Engineer: The starting design is an 82-residue minibinder against an IPExxxVDY family protein from a Bacteroidales bacterium.

Target: MAASKKQILKDEPTEFKLLAIASSLSISQMAWNINRACTFSLSHNTELEDILGFPSFTDRQTYAGRVITLIGNKVTGKVLHAKLSNIDFLMEISGNTDEQFIADTLKQLKTINGIQVITQVQPSFLKLKEPYCVE

Starting binder: MSDLEEVKREIRELFEENVADKGRYLEQIFDVVDQPLDPEDYEAKAKLIKSIMSSAASKASRRFHRENRRLIRRLLEEVRRR

In silico complex, binder last:
């Protein structure tokens, strides 16, 4: 079978995936547990936090061409995404984001004690056209 | 451990005088400190704690910077002993 259609390289200048997490853990407890379960290297992202007003942790180191970002959806007095008012954290995966990586990441995240709900959310549901954090 | 709690108090005092948004950074740091630790995970935990402390330092007075290295070293030593 010719793989001519499969030879077209993925173009993802705007592609990214979002996972929504409901949990009573704090964001730093969540970052720790995600790093352990997924072998990520999330670290505090002061620049993004200053821009958004919500706490943020980013891993730019574990994967070439892929950025993992954990963002708090709630702080005292405000919510980042009101459509997700029951969600405590977003995990954004930007860059090279194949479906197998997303599935493996979800499987690993589901092993974390303290996550009540985790699900994938389409960026269009939140009217997001671009990821929060890129290379 | 009483030694860990004493280091936490010293860090709280330093933050109270020198760091904007101190409550948020203190919560984040101590929430990681208090997570259970397997010995092979020490370096990953230390790295995460250091990243939060470095963010707090970027918003702090010059006096905080002089104490920062000493206090984070003591904090991580107490984390290792748990």
């Amino acid at each position: 079978m010719a793989a001519s259609k499969k030879q077209i390289l993925k173009d993802e200048p705007t592609e990214f995936k979002l996972l929504a997490i409901a949990s009573s853990l704090s964001i730093s407890q969540m970052a720790w547990n995600i790093n352990r379960a997924c072998t990520f290297s999330l670290s505090h992202n002061t620049e993004l936090e200053d821009i958004l007003g919500f706490p943020s942790f980013t891993d730019r180191q574990t994967y070439a061409g892929r950025v993992i970002t954990l963002i708090g959806n709630k702080v005292t007095g405000k919510v980042l995404h009101a459509k997700l008012s029951n969600i405590d954290f977003l995990m954004e995966i930007s860059g090279n984001t194949d479906e197998q990586f997303i599935a493996d990441t979800l499987k690993q995240l589901k092993t974390i004690n303290g996550i009540q709900v985790i699900t994938q959310v389409q960026p269009s549901f939140l009217k997001l056209k671009e990821p929060y954090c890129v290379e | 451990m009483s030694d860990l709690e004493e280091v936490k108090r010293e860090i709280r005092e330093l933050f109270e005088e020198n760091v904007a948004d101190k409550g948020r950074y203190l919560e984040q740091i101590f929430d990681v400190v208090d997570q259970p630790l397997d010995p092979e995970d020490y370096e990953a935990k230390a790295k995460l704690i250091k990243s939060i402390m470095s963010s707090a330092a970027s918003k702090a007075s010059r006096r905080f910077h002089r104490e920062n290295r000493r206090l984070i070293r003591r904090l991580l030593e107490e984390v290792r002993r748990r």

How does it sit?

Analyst: Its second and third helices and their connecting loop meet the target. Binder L48 rests against target A31, W32 and F57, while binder R24 and K59 form salt bridges with target E49 and D50. All structures and binding outcomes here are computed, not measured.

Engineer: Take Y25R with Q28L. Binder Y25 grazes target H44 and E49, while Q28 lies against target I27 and S28, with a backbone hydrogen bond to S28.

Analyst: This variant is predicted to weaken binding greatly. It has no reliable placement, so neither edit can be singled out.

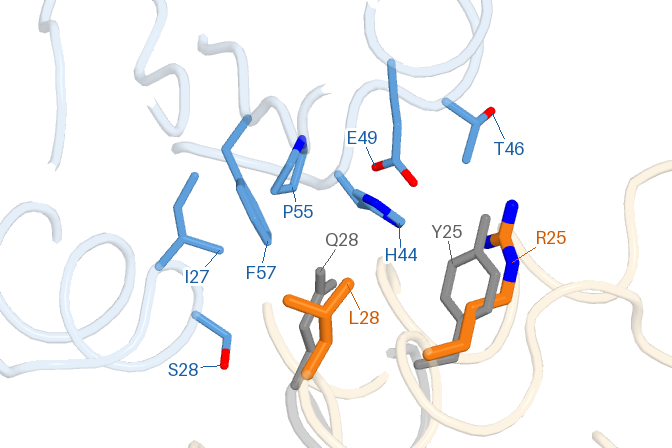
Q28L and Y25R near target I27, S28, H44 and E49, with old side chains gray, new ones orange and target residues blue. Here and below, any dashes link polar atoms that lie close in one sampled model; the text goes by what most predictions agree on, which may be fewer bonds.

Engineer: What about Q35E with S51M? Loop residue Q35 touches target Q29 and W32 and hydrogen-bonds to N33. S51 meets target S43 and bonds to the H44 backbone.

Analyst: The modelled interface deteriorates sharply, leaving no trustworthy pose. Methionine may crowd a spot suited to a small hydroxyl, but the edits are confounded.

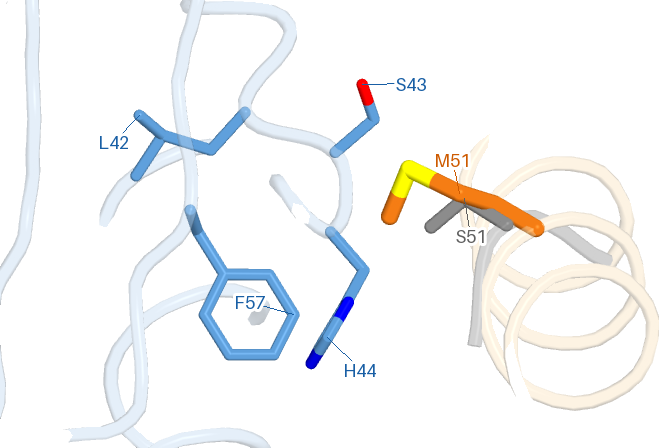
S51M laid onto the earlier design's pose, beside target S43, H44 and F57.

Engineer: And Q35E with Q28Y, replacing the glutamines beside target W32 and S28 respectively?

Analyst: The pair is predicted to strengthen binding and becomes the incumbent. Y28 keeps the old contacts, reaches target H44 and F57, and hydrogen-bonds to E49. E35 adds a hydrogen bond to target Q29. A ring spanning the patch with a polar tip plausibly helps, though neither edit is isolated.

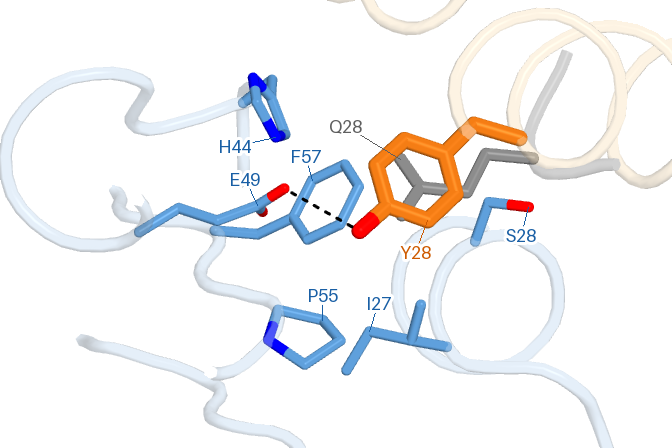
Q28Y among target I27, S28, H44, E49 and F57.

Engineer: Next is V32L with S55K. V32 touches target S28, and S55, on helix 3, hydrogen-bonds to target H44 and T46.

Analyst: By the model, this is much less likely to bind. L32 reaches target W32, but K55 makes only glancing contacts, and binder E35 and S51 lose some of theirs. The larger side chains may displace their neighbors.

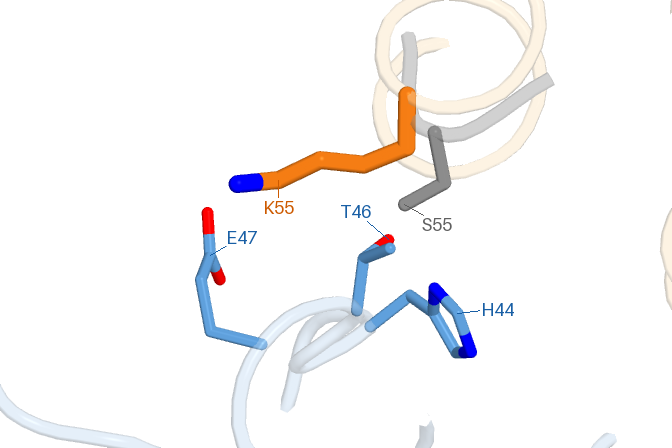
S55K beside target H44, T46 and E47.

Engineer: How do K22Y and S55G fare? K22 has no lasting target contact, and S55 has those bonds to target H44 and T46.

Analyst: Predicted binding is essentially unchanged, so the incumbent stays. Y22 remains off the interface and G55 just brushes target T46. The serine's bonds seem dispensable, perhaps offset by binder I52 now meeting target H44.

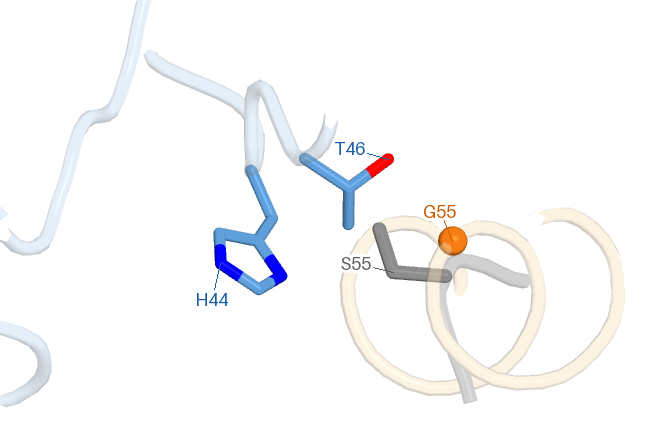
S55G near target H44 and T46.

Engineer: Suppose S55R replaces that same serine, alongside S58R, whose serine only skims target T46.

Analyst: That is predicted to impair binding severely. Both arginines form salt bridges with target E47, yet binder S51 loses its hold on target S43 and H44. Long side chains here may pry helix 3 out of place.

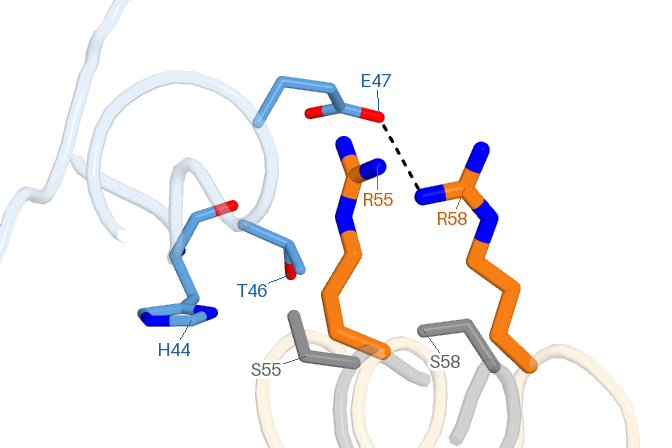
S55R and S58R near target H44, T46 and E47.

Engineer: Consider Y28D with D31M. Y28 spans the target patch from I27 to F57, and D31 hydrogen-bonds to target S26 and touches Q29.

Analyst: The modelled interface deteriorates badly, with no dependable pose. Aspartate cannot cover the ring's area and methionine cannot replace D31's bond, so either could be responsible.

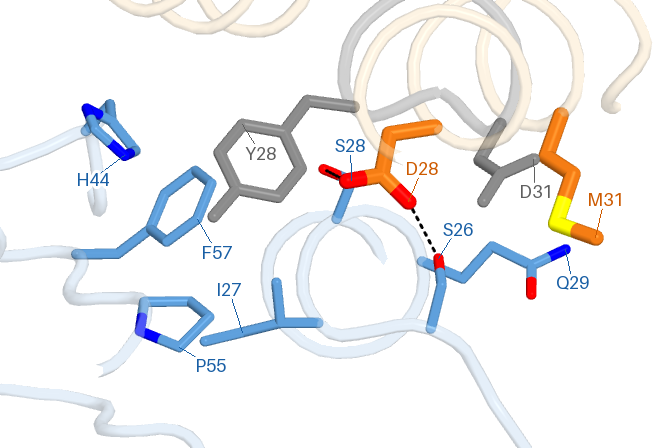
Y28D and D31M near target S26, I27, S28, Q29 and F57.

Engineer: What of R24N with A44L? R24 pairs with target E49, and A44 sits against target W32.

Analyst: The model rates binding about the same, and the incumbent stands. N24 makes no stable contact, while L44 extends to target N35 and R36. Extra packing may offset the lost salt bridge, or both may matter little.

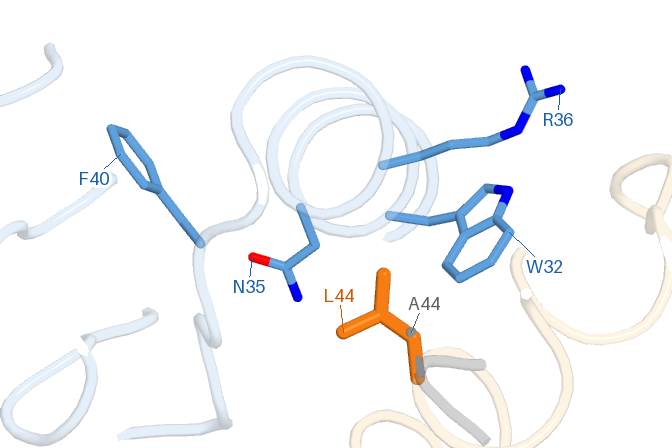
A44L beside target W32, N35 and R36.

Engineer: Now A44L, again beside target W32, comes with Y28K, replacing the ring against target H44 and F57.

Analyst: This variant is far less likely to bind, by the model, and finds no convincing placement. Since A44L is tolerated alongside R24N, losing the tyrosine is the likelier cause.

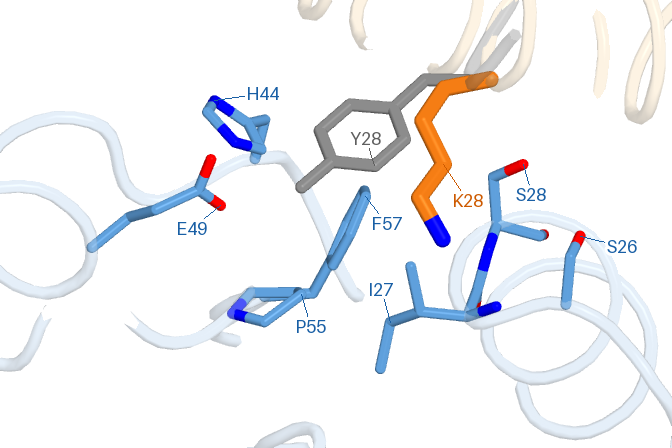
Y28K laid onto the earlier design's pose, near target I27, H44, E49 and F57.

Engineer: And P36Y alone? That loop proline hardly reaches target W32.

Analyst: It is predicted to weaken binding drastically, with no reliable pose. So faint a contact doesn't explain that. Proline's rigidity may shape the loop, or tyrosine may be too bulky.

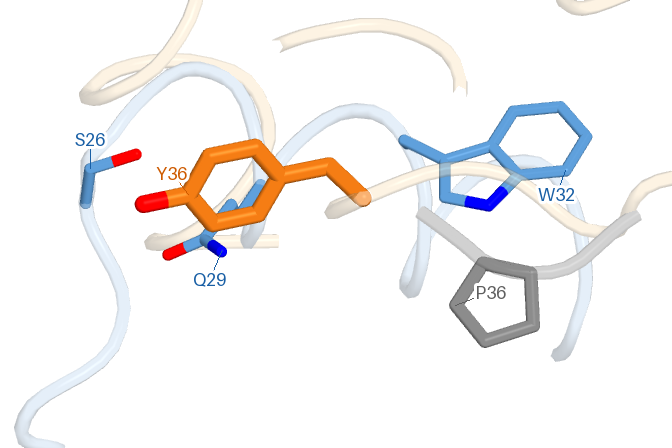
P36Y laid onto the earlier design's pose, near target S26, Q29 and W32.

Engineer: How about K47L with I52Y? K47 hydrogen-bonds to target S41, and I52 rests against target F57.

Analyst: The modelled interface deteriorates markedly. L47 touches target S41 without the bond. Y52 bonds to target S28 and reaches H44, but binder Y28 loses target F57, suggesting the two tyrosines compete for space.

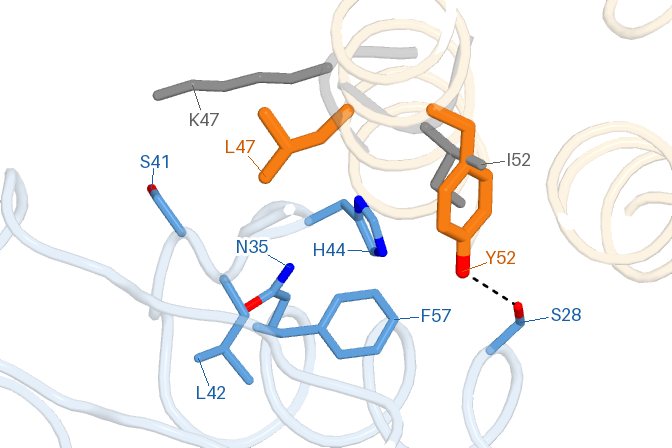
I52Y and K47L near target S28, S41, H44 and F57.

Engineer: What does R24K do to the position that pairs with target E49?

Analyst: It is predicted to improve binding, and joins the incumbent. K24 keeps the same salt bridge, so the contacts don't explain the gain.

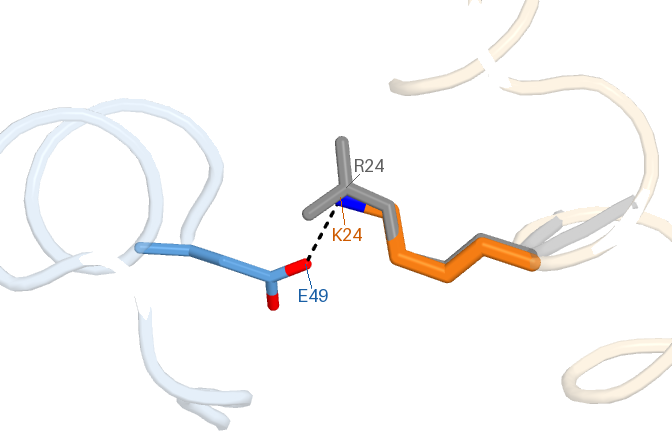
R24K beside target E49.

Engineer: Then Y28H with K59F? Y28 covers its broad patch and bonds to target E49, while K59 pairs with target D50.

Analyst: Predicted binding weakens greatly, and the placement is uncertain. Histidine has less reach than tyrosine, and phenylalanine cannot form a salt bridge. Either loss could matter.

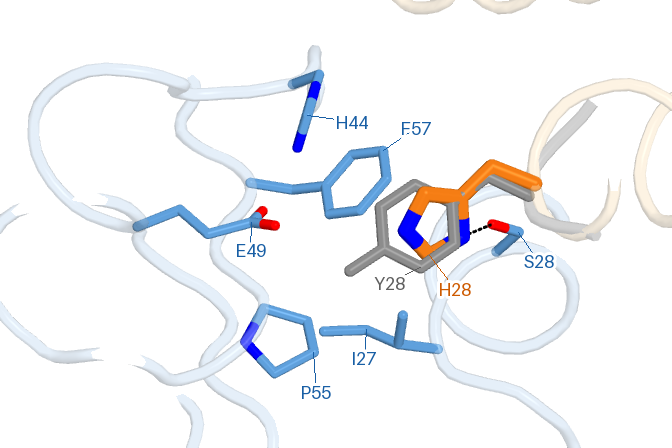
Y28H among target I27, S28, H44, E49 and F57.

Engineer: Take K24E with L48F. K24 pairs with target E49, and L48 nestles against target A31, W32 and F57.

Analyst: The pair is predicted to impair binding. E24 puts a negative charge near target E49, probably a repulsion. F48 keeps leucine's partners, but binder E35 and L37 lose target W32, so its bulk may contribute.

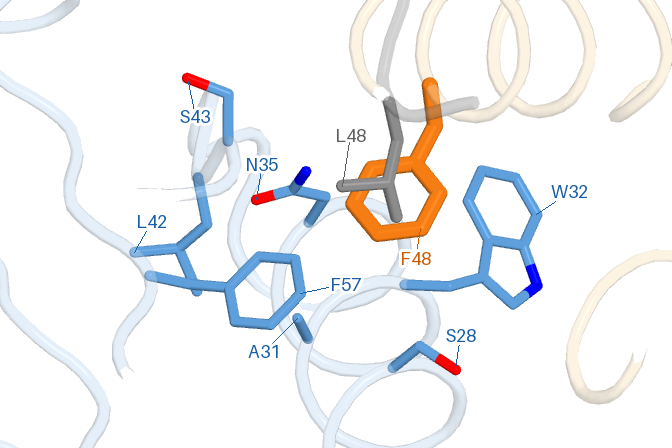
L48F among target A31, W32 and F57.

Engineer: What if K24E, opposite target E49, accompanies S51G, at the serine bonded to the target's H44 backbone?

Analyst: Binding is much less likely by the model, and no credible pose emerges. Charge repulsion and the missing hydroxyl may compound each other, and glycine can also loosen a helix.

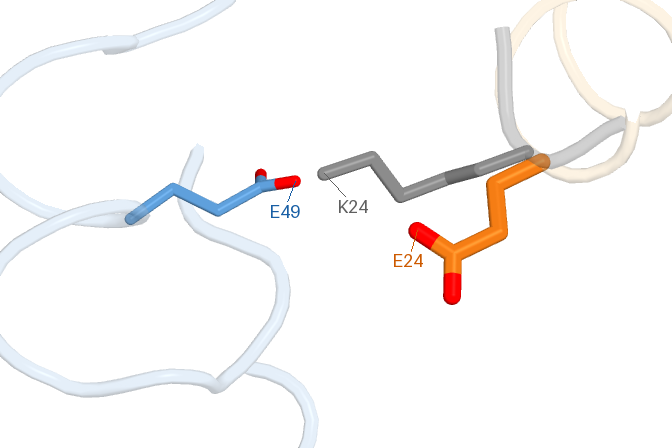
K24E laid onto the earlier design's pose, beside target E49.

Engineer: And V32M with A44D, whose original residues touch target S28 and W32 respectively?

Analyst: The modelled interface deteriorates substantially. Both keep their partners, but binder E35 no longer lies against target Q29 and W32. Methionine may nudge the loop, or aspartate may suit the tryptophan's ring poorly.

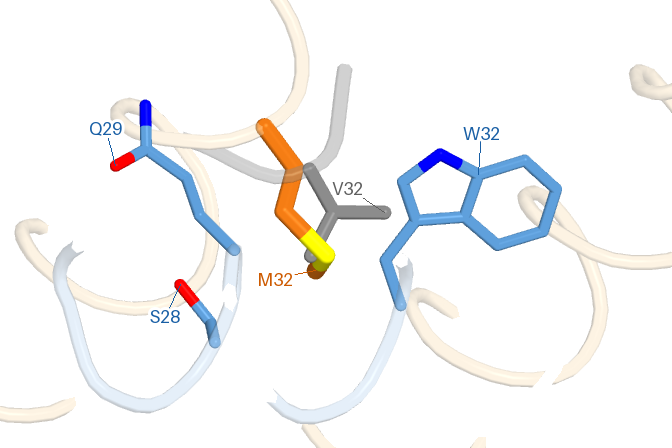
V32M near target S28, Q29 and W32.

Engineer: How about K24N with L48A, changing the salt bridge to target E49 and the leucine against target A31, W32 and F57?

Analyst: They are predicted to weaken binding considerably. N24 still hydrogen-bonds to target E49, but A48 retains only W32, and binder K47 loses its bonds to target S41 and Q61. With asparagine tolerated at 24 earlier, a hollow at 48 is the likelier problem.

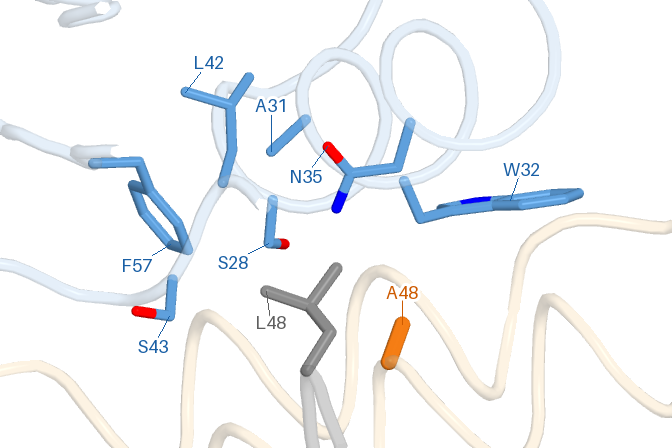
L48A near target A31, W32 and F57.

Engineer: What about S61P, in a loop, with R63E, on helix 4? Neither original residue has a lasting target contact.

Analyst: This variant is more likely to bind, by the model, and becomes the incumbent. Both positions stay off the interface, though binder Y25 now rests against target H44. The effect may be indirect, through backbone stiffness or charge, and cannot be assigned to either edit.

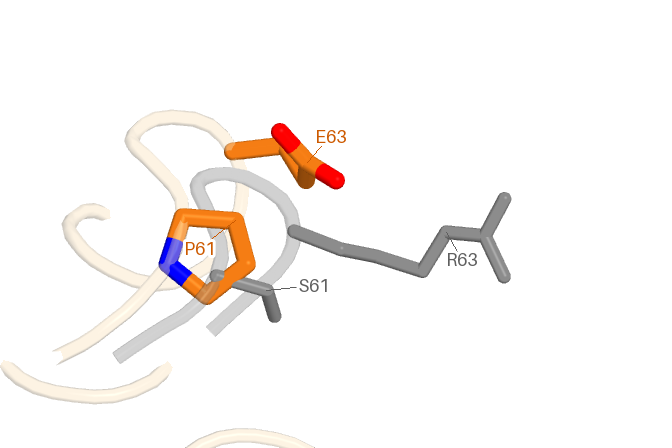
S61P and R63E, with no target residue close enough to be drawn.

Engineer: Which design is best overall?

Analyst: That one, carrying R24K, Q28Y, Q35E, S61P and R63E. Its modelled interface is confident, and its predicted binding is far better than the starting design's.

Final binder: MSDLEEVKREIRELFEENVADKGKYLEYIFDVVDEPLDPEDYEAKAKLIKSIMSSAASKAPREFHRENRRLIRRLLEEVRRR

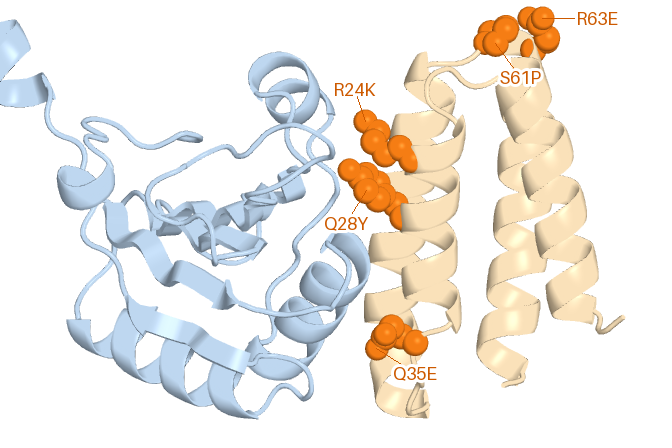
The whole final complex, with the target pale blue, the binder pale orange and side chains that differ from the start as orange spheres.

Engineer: So what does this target want from a binder?

Analyst: The predictions favor tyrosine at binder 28, spanning target I27, S28, H44 and F57 and bonding to E49. They favor medium-sized hydrophobic residues, L48 and I52, against target F57, with L48 also meeting W32. Binder P36 is worth keeping in the loop, and lysine is preferred at 24, opposite target E49.

Around that core, the best model uses polar side chains: binder D31 to target S26, E35 to Q29, K47 to S41 and Q61, S51 to the H44 backbone, and K59 to D50.

The predictions discourage negative charge at binder 24 or 44, larger residues at 32 or 52, long basic ones at 55, and shrinking 28 or 48. Those warnings rest on paired edits and remain tentative, but added contacts repeatedly accompany weaker predicted binding when existing ones are displaced.